The starting design is an antibody Fv, a pair of heavy and light variable domains, set against a largely helical bacterial DUF2949 domain-containing protein.

Target sequence: MNNYVSREMIIYLFNVLGLDESTIELGIKLSLKNNTPLPILLWSYGMLTIEELDKLYSFLFQKMD

Starting design: VH: QVQLVQSGAEVKKPGSSVKVSCKASGYTSTDYLINWVRQAPGQGLEWMGEILLENGNTYYNEKFKAKATITADKSTSTAYMELSSLRSEDTAVYYCARQGLNGISGLDYWGQGTTVTVSS VL: DIQMTQSPSSLSASVGDRVTITCRASQDISKALNWYQQKPGKAPKLLIYYASRLASGVPSRFSGSGSGTDFTFTISSLQPEDIATYFCQQDFSDHLTFGGGTKVEIK

Co-folded model of the target and the binder:
Amino acid sequence: MNNYVSREMIIYLFNVLGLDESTIELGIKLSLKNNTPLPILLWSYGMLTIEELDKLYSFLFQKMD
Amino acid sequence: QVQLVQSGAEVKKPGSSVKVSCKASGYTSTDYLINWVRQAPGQGLEWMGEILLENGNTYYNEKFKAKATITADKSTSTAYMELSSLRSEDTAVYYCARQGLNGISGLDYWGQGTTVTVSS
Amino acid sequence: DIQMTQSPSSLSASVGDRVTITCRASQDISKALNWYQQKPGKAPKLLIYYASRLASGVPSRFSGSGSGTDFTFTISSLQPEDIATYFCQQDFSDHLTFGGGTKVEIK
């Protein structure tokens, strides 16, 4: 999709962190409109804890290799 | 109620170009991606690229990056794909298909297809 | 690119038979796999998304299962209107890819 949203990110949020589809979809809409990375946006709205945010970025960092 | 209506069939000569349209209705089109998929006669499905109608951002299959130009007009809820320098192997049915922003809900609605025939 | 290998390429079955189609991905795609039905001269229709979720309005005789690299699509009791070609497709990566298709015919 773009630098703010990726399918790997979405799948992790859904499968591993257990966010529901409607929460993820709302987050994506806001991320694209505000040009804010989806994980940061979800965290700022209280939809991810700091620990979950760290886990997500750790996962994404590994995939970038 | 969701509909994707494509422009009509085209017969083109080699070297020309064609622009296919895909008009969305029955939903908030700026909340969705539109994908273009081709199907050559008797063949399978091949993804060409996507566009987000909200901002016009595109992402292409590298195979088609020099062949296809995907654009949109969000005021009319219409996506376009222009094919340049047409050759006989570009003969195919071209579909547009809607994709939700969550990226895990599949291509849930498809246009009826636009047949492009390239012959001398 | 993620290759999707679909088998069999074709099959014939009687009305009421259980039909099973498989799809194998060249890498782990989690559950990011969809199934489509395409009848001759028509656009594909989404039947199953995210490996096992039934799309809206799709009869319950259609189902899907699997995760990782191996996926199964099942028609529990084949009906005459199910004559079609069925495709799997992954959306794990931003570069979407389709399986080669399985043509289903009635004996």
């Amino acid at each position: 999709m773009n630098n703010y949203v990726s399918r790997e990110m979405i799948i992790y949020l859904f499968n591993v962190l257990g966010l529901d589809e409607s929460t993820i979809e709302l987050g994506i809409k806001l991320s694209l409109k505000n040009n804010t990375p989806l994980p940061i946006l979800l965290w700022s709205y209280g939809m991810l804890t700091i620990e979950e945010l760290d886990k997500l970025y750790s996962f994404l960092f590994q995939k970038m290799d | 109620q969701v509909q994707l209506v494509q422009s009509g069939a085209e017969v083109k000569k080699p070297g020309s170009s064609v622009k296919v349209s895909c008009k969305a209705s029955g939903y908030t089109s700026t909340d969705y991606l539109i994908n273009w998929v081709r199907q050559a006669p008797g063949q399978g499905l091949e993804w060409m690229g996507e566009i987000l109608l909200e901002n016009g951002n595109t992402y292409y299959n590298e195979k088609f990056k020099a062949k296809a130009t995907i654009t949109a007009d969000k005021s009319t809820s219409t996506a376009y794909m222009e094919l340049s320098s047409l050759r006989s192997e570009d003969t195919a049915v071209y579909y547009c298909a809607r994709q939700g922003l969550n990226g895990i809900s599949g291509l849930d609605y498809w246009g009826q297809g636009t047949t492009v025939t390239v012959s001398s | 690119d993620i290759q999707m290998t679909q088998s069999p390429s074709s099959l014939s079955a009687s009305v009421g038979d259980r039909v099973t189609i498989t799809c194998r991905a060249s890498q782990d795609i989690s559950k990011a796999l969809n199934w489509y039905q395409q009848k001759p001269g028509k656009a594909p229709k989404l039947l199953i998304y995210y490996a096992s979720r039934l799309a809206s309005g799709v009869p319950s005789r259609f189902s899907g299962s699997g995760s990782g690299t191996d996926f199964t699509f099942t028609i529990s009791s084949l009906q005459p209107e199910d004559i079609a070609t069925y495709f799997c497709q992954q959306d794990f990566s931003d570069h979407l890819t389709f399986g080669g298709g399985t043509k289903v015919e009635i004996k």

All structures and binding outcomes here are computed, and none has been measured. Numbering is sequential along each chain. Antibody residues are labelled heavy or light, and unlabelled residues belong to the target.

The light chain meets a helical stretch of the target: light Phe92 rests on Glu8 and Ile11, light Ser30 and light Tyr50 hydrogen-bond to Asn15, and light Tyr50 and light Arg53 lie against Phe14. In CDR-H3, heavy Ile104 also meets Phe14, heavy Leu101 meets Ile28, and heavy Gln99 hydrogen-bonds to Arg7. Salt bridges join light Asp94 to Arg7, light Arg53 to Glu21, and heavy Asp31 to Lys29.

With heavy Glu54Tyr + light Ser30Val + light Phe92Tyr, the binder is predicted to hold the target more firmly. In CDR-H2, heavy Glu54 has no lasting contact, whereas the tyrosine reaches Leu32. Light Val30 trades the hydrogen bond to Asn15 for contact with Ile11 and Asn15, and light Tyr92 stays on Glu8 and Ile11. Covering more nonpolar surface plausibly helps, though no single change can be credited. This mutant becomes the current lead.

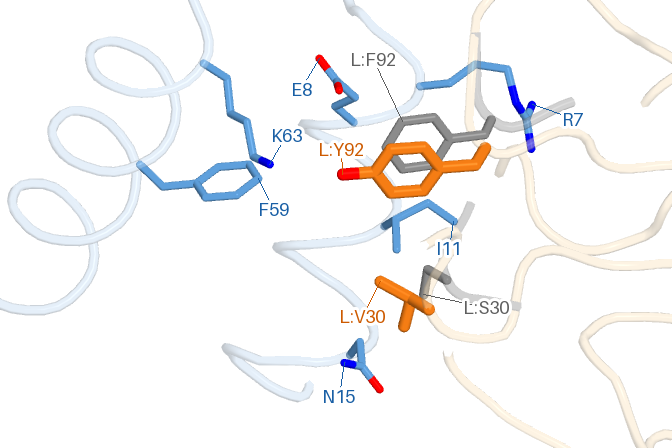
Light Phe92Tyr and light Ser30Val near Glu8, Ile11 and Asn15, with old side chains gray, new ones orange and target residues blue. Dashes in these pictures mark polar contacts in a single prediction; the text goes by what most predictions agree on, which may be fewer bonds.

Heavy Asp31Tyr + heavy Tyr54Asn + heavy Ile104Met probably leaves the binder gripping far less tightly. The complex cannot be modelled reliably, so the new contacts are unknown. The changes remove the acid paired with Lys29 and the ring on Leu32, and reshape the side chain against Phe14 and Glu21. The current lead stays.

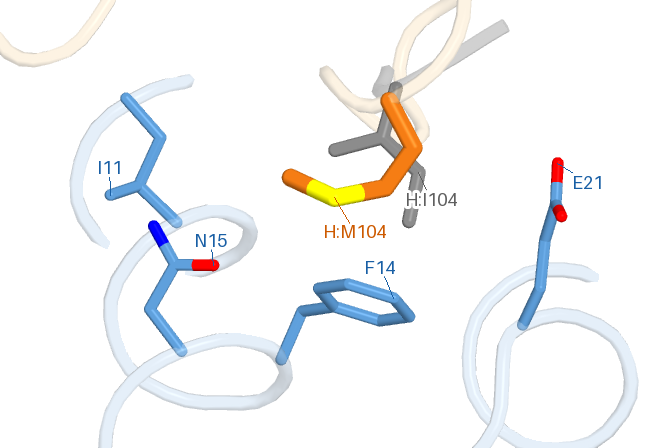
Heavy Ile104Met, shown with Phe14 and Glu21.

Introduced into the current lead, heavy Leu52Lys + light Tyr49Asp + light Asp94Glu gives a severely compromised predicted affinity and is dropped. Its placement is too uncertain to read. A lysine may suit Leu32 poorly, an aspartate at light framework position 49 could repel nearby Glu21, and a longer acid at light 94 might disturb the fit against Arg7.

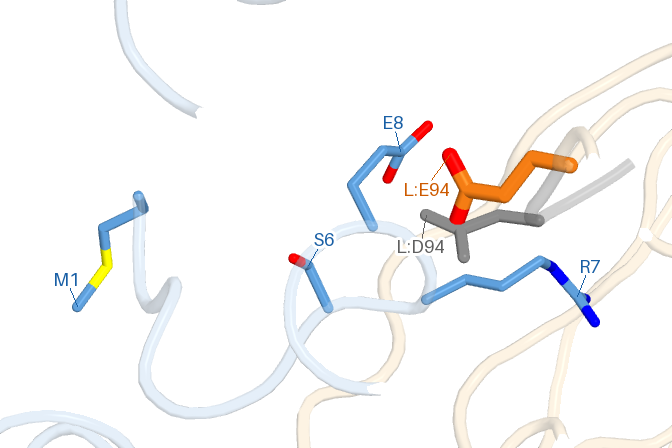
Light Asp94Glu, shown with Ser6, Arg7 and Glu8.

The mutant light Arg53Tyr + light Tyr92Phe is computed to be affinity-lowering and is set aside. Light Tyr53, in CDR-L2, keeps neither the arginine's contact with Phe14 nor its salt bridge to Glu21. Light Phe92 retains Glu8 and Ile11, adding Lys63 and a backbone hydrogen bond to Glu8, while light Tyr50 bonds to Asn15. The losses at light 53 seem the likelier cause.

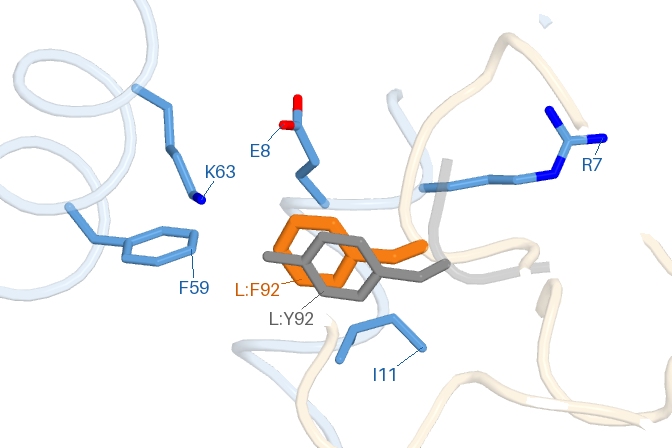
Light Tyr92Phe, shown with Glu8, Ile11 and Lys63.

Following heavy Ile104Met + light Tyr50Phe, the binder should bind about as tightly as the current lead, which is retained. The methionine still meets Phe14 and Glu21, and the phenylalanine still meets Phe14, although light Arg53 slips off that ring. The hydroxyl of light Tyr50 appears dispensable, and methionine at heavy 104 is unlikely to explain the earlier collapse by itself.

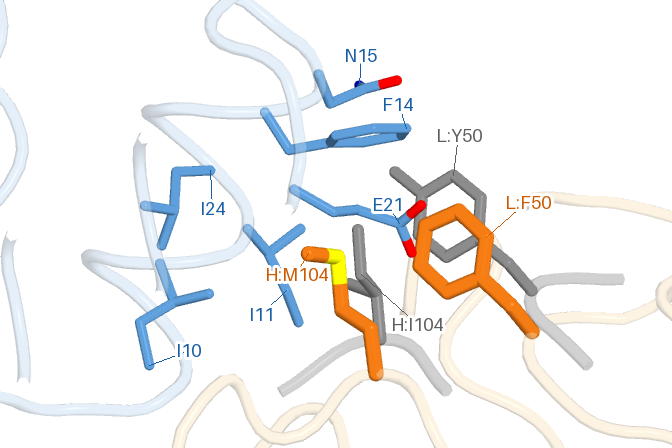
Heavy Ile104Met and light Tyr50Phe around Phe14 and Glu21.

Heavy Gln99Glu + heavy Asn102Ser has the advantage over the current lead in predicted binding. Heavy Gln99 only grazes Arg7 in the lead, but glutamate forms a salt bridge with it. Heavy Asn102 rests against Glu21, while the smaller serine hydrogen-bonds to it and also meets Glu25. Heavy Ser105 bonds to Glu21 too, and heavy Leu101 reaches Lys29, though light Arg53 loses its salt bridge. Better polar pairing in CDR-H3 seems to outweigh that loss, and both changes are carried forward.

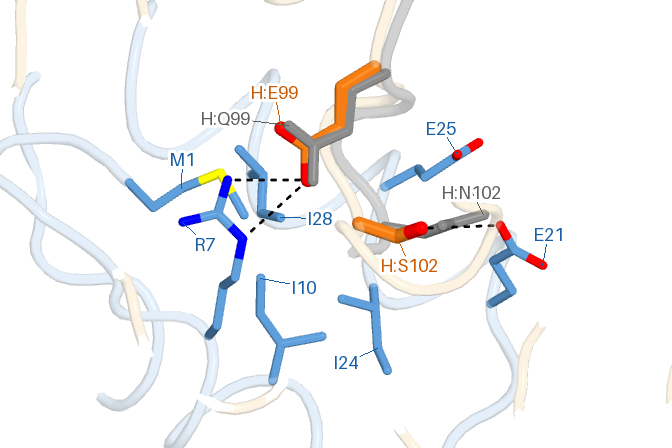
Heavy Asn102Ser and heavy Gln99Glu, shown with Arg7, Glu21 and Glu25.

With heavy Ser102Tyr + light Arg53Gln, the binder is expected to hold the target far less firmly, and no trustworthy arrangement emerges. A bulky ring may not fit where the serine nestles against Glu21 and Glu25, and the arginine lying on Phe14 is replaced as well. Neither change is kept.

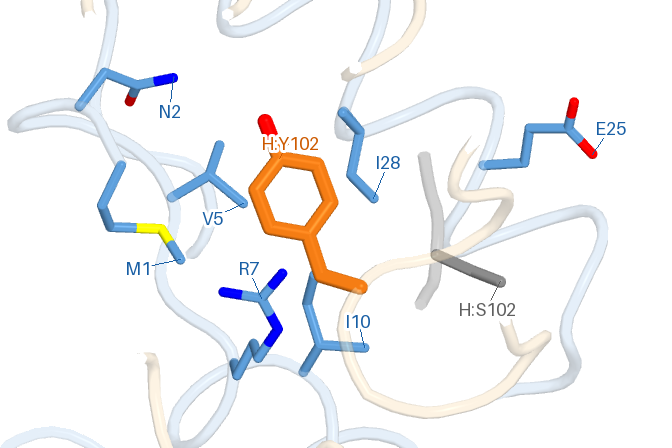
Heavy Ser102Tyr, shown with Ile10, Glu25 and Ile28.

Heavy Leu52Thr + light Asp91Ala probably leaves the binder binding much more tightly. The new side chains themselves touch little: heavy Thr52 gives up the leucine's close contact with Leu32, merely brushing it and Met1, and light Ala91 skims Arg7 as the aspartate does. Elsewhere, heavy Tyr54 gains Lys33, and the backbones of heavy Leu101 and heavy Ser102 hydrogen-bond to Glu25, though the serine sits less snugly on Glu21. Smaller side chains may let the loops settle better. This mutant is now the current lead.

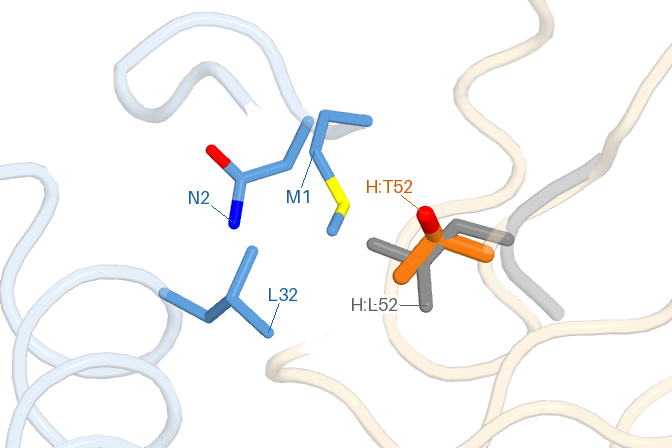
Heavy Leu52Thr, shown with Met1, Asn2 and Leu32.

Introducing heavy Glu50Tyr + heavy Ile104Phe + light Tyr50Val sharply compromises the modelled affinity. Heavy Glu50 forms a salt bridge with Arg7 and bonds to the Met1 backbone, whereas tyrosine only brushes both. Heavy Phe104 keeps Ile10, Phe14 and Glu21, but light Val50 leaves Phe14, and CDR-H3 loses hydrogen bonds to Glu21 and Glu25. Gains such as a restored bridge from light Arg53 to Glu21 apparently cannot compensate, so the lead stands.

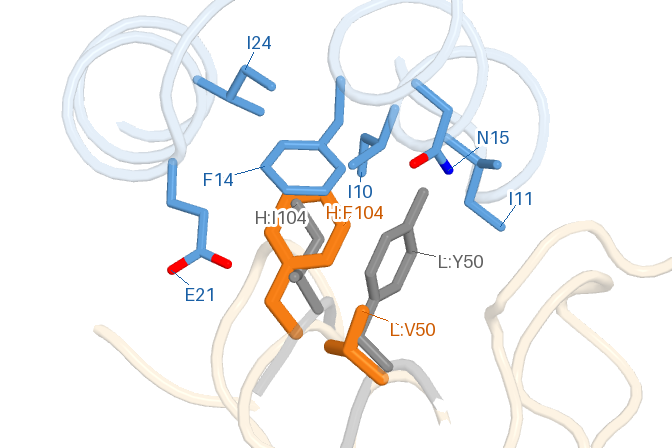
Heavy Ile104Phe and light Tyr50Val, shown with Ile10, Phe14 and Glu21.

The mutant heavy Asp31Glu + heavy Asn57Gln is predicted to be affinity-preserving. The longer acid keeps the salt bridge to Lys29. Heavy Gln57 lies against Asn2, which the asparagine hardly reaches, and bonds to the Asn3 backbone. These contacts at the target's N-terminus bring no evident gain, and the lead is unchanged.

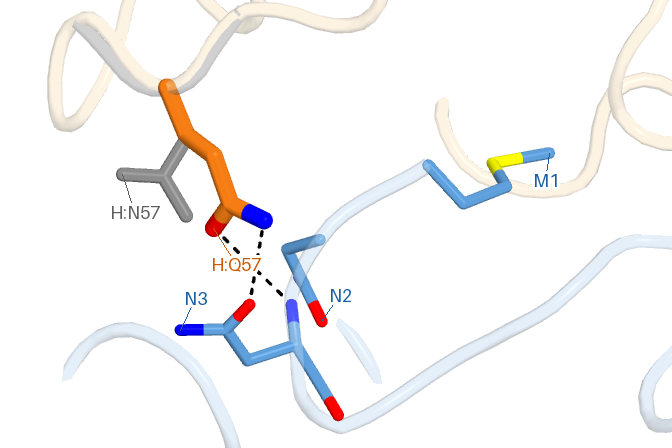
Heavy Asn57Gln beside Met1, Asn2 and Asn3.

Following heavy Asn35Gln + heavy Tyr59Leu, the binder should bind about as tightly as the current lead, which stays. Either amide at heavy 35 only grazes Arg7, and neither residue at heavy 59 engages the target. Heavy Asn57 gains a bond to the Met1 backbone, perhaps offsetting lost CDR-L3 contacts with Ser6 and Glu8.

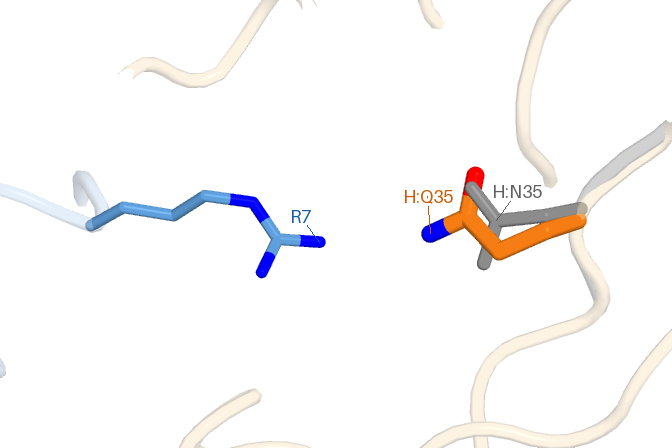
Heavy Asn35Gln, shown with Arg7.

Between heavy Glu50Arg + heavy Ser102Gln and the current lead, predicted binding strongly favors the lead. Heavy Arg50 puts a positive charge beside Arg7 in place of a salt bridge. Heavy Gln102 makes only glancing contacts, without the serine's hydrogen bonds to Glu21 and Glu25, and heavy Leu101 loses its backbone bond to Glu25. Repulsion and a displaced CDR-H3 could both contribute, and the mutant is discarded.

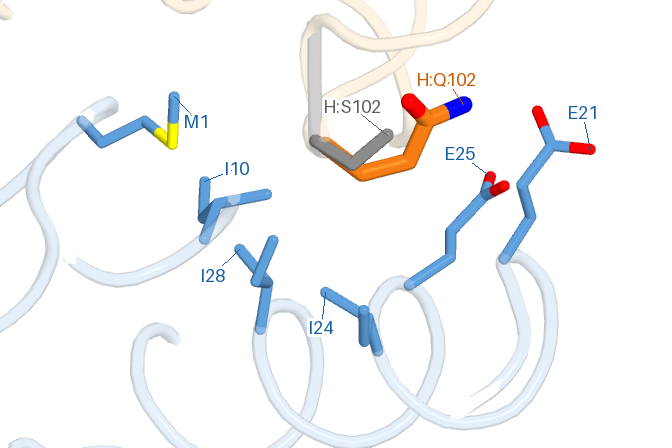
Heavy Ser102Gln, shown with Glu21, Ile24, Glu25 and Ile28.

With heavy Asp31Phe + heavy Ser105Arg, the modelled binder holds the target about as firmly as the lead and does not replace it. The phenylalanine lies against Lys29 and Lys33 but forfeits the salt bridge. Heavy Arg105 turns a hydrogen bond with Glu21 into a salt bridge, while heavy Ser102 loses its own bond there. Gains and losses may cancel.

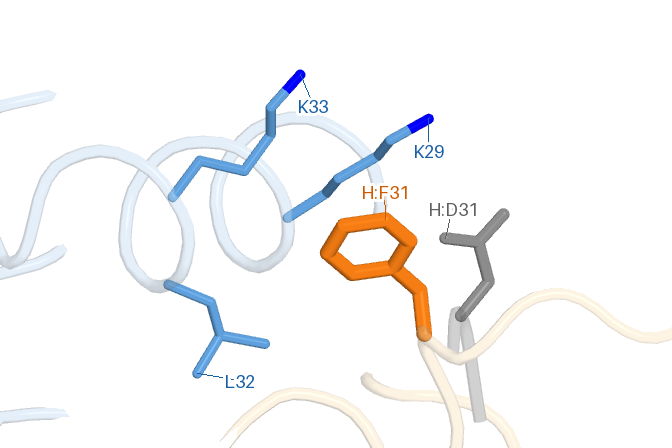
Heavy Asp31Phe, shown with Lys29, Leu32 and Lys33.

Heavy Asn35Ser + light Arg53Gln probably leaves the binder binding about as tightly, and is not adopted. The faint contact with Arg7 and the arginine's contact with Phe14 both disappear, while heavy Asn57 gains Asn2. Light Arg53, already without its salt bridge, looks expendable in this lead. That casts suspicion on heavy Ser102Tyr for the earlier result with light Arg53Gln, although the background has since changed.

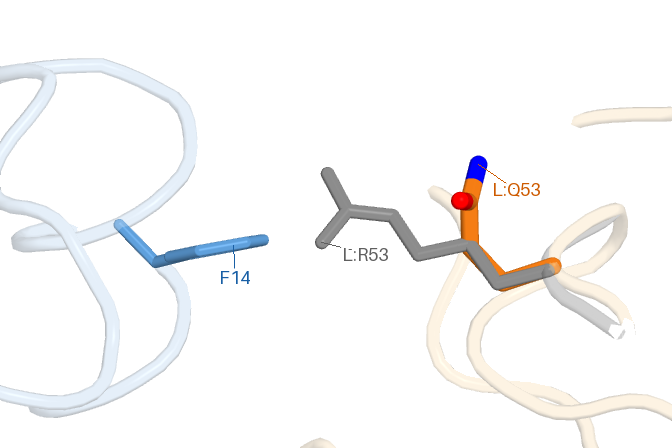
Light Arg53Gln, shown with Phe14.

Introducing heavy Gly100Thr + heavy Gly103Phe + light Arg53Trp compromises the predicted affinity. Both glycines only skim Glu25. Heavy Thr100 adds little, heavy Phe103 reaches Met1, Arg7 and Ile10, and light Trp53 stays on Phe14. However, heavy Leu101 and heavy Ser102 lose their backbone bonds to Glu25, suggesting that the glycines permit the loop shape those bonds need. The lead is kept.

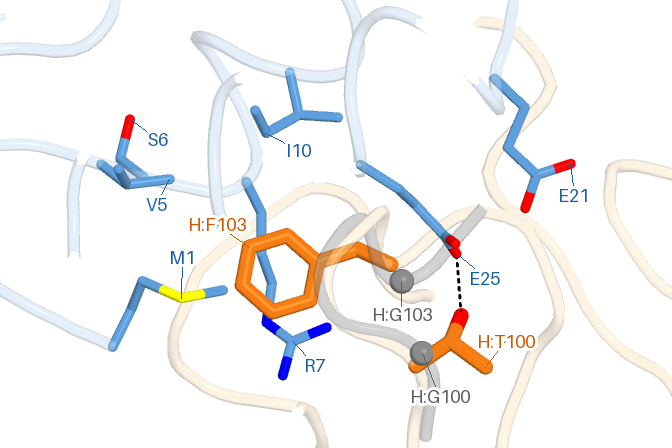
Heavy Gly103Phe and heavy Gly100Thr, shown with Met1, Arg7, Ile10 and Glu25.

The mutant heavy Leu101Phe + light Tyr50Val is computed to be affinity-lowering and is dropped. Heavy Phe101 keeps Ile28, Lys29 and the backbone bond to Glu25, but trades its other contact with Glu25 for Leu32. Light Val50 still meets Phe14, presumably covering less of it than a ring does. Heavy Ser102 also loses its bond to Glu21, and light Asp94 leaves Ser6, so the cause is hard to assign.

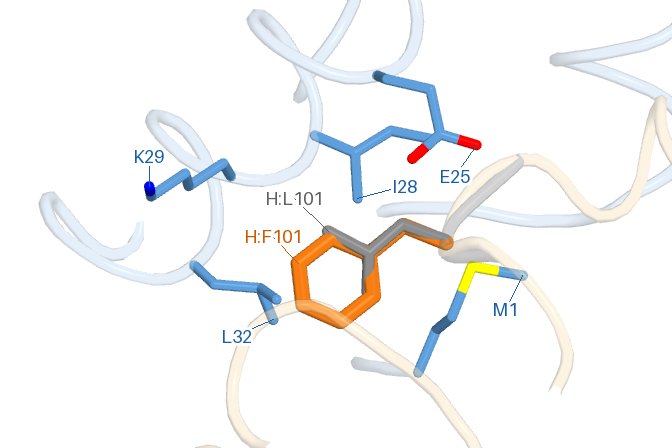
Heavy Leu101Phe, shown with Glu25, Ile28, Lys29 and Leu32.

The best design overall carries heavy Leu52Thr + Glu54Tyr + Gln99Glu + Asn102Ser and light Ser30Val + Asp91Ala + Phe92Tyr. Its interface is confidently modelled, and its predicted binding is far better than the starting design's.

Final design: VH: QVQLVQSGAEVKKPGSSVKVSCKASGYTSTDYLINWVRQAPGQGLEWMGEITLYNGNTYYNEKFKAKATITADKSTSTAYMELSSLRSEDTAVYYCAREGLSGISGLDYWGQGTTVTVSS VL: DIQMTQSPSSLSASVGDRVTITCRASQDIVKALNWYQQKPGKAPKLLIYYASRLASGVPSRFSGSGSGTDFTFTISSLQPEDIATYFCQQAYSDHLTFGGGTKVEIK

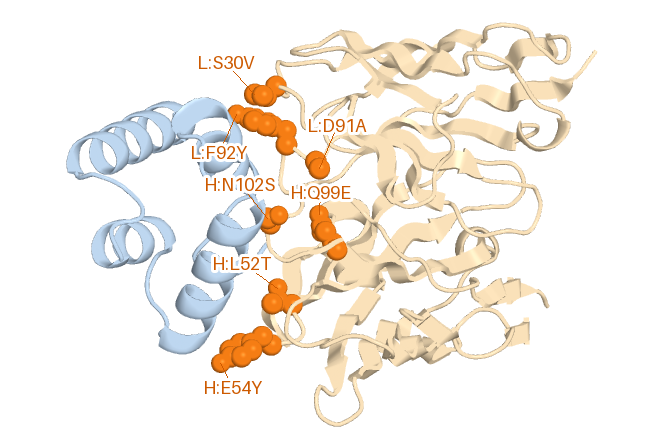
The whole final complex, with the target pale blue, the binder pale orange and side chains that differ from the start as orange spheres.

The predictions favor acids around Arg7, supplied by heavy Glu50, heavy Glu99 and light Asp94. At Glu21 and Glu25 they favor a compact, glycine-containing CDR-H3 that offers hydrogen bonds from heavy Ser102 and its backbone. Nonpolar surface does the rest: light Val30 and light Tyr92 on Ile11, heavy Ile104 and an aromatic light 50 on Phe14, heavy Leu101 on Ile28, and heavy Tyr54 on Leu32. Small residues at heavy 52 and light 91 are favored as a pair, while heavy 31, 35, 57, 59 and 105 tolerate some variation.

Because the changes come in groups, the cautions are inferences. The predictions argue against losing the acid at heavy 50, placing positive charge beside Arg7, adding bulk at heavy 100 to 103, and shrinking light 50 to valine.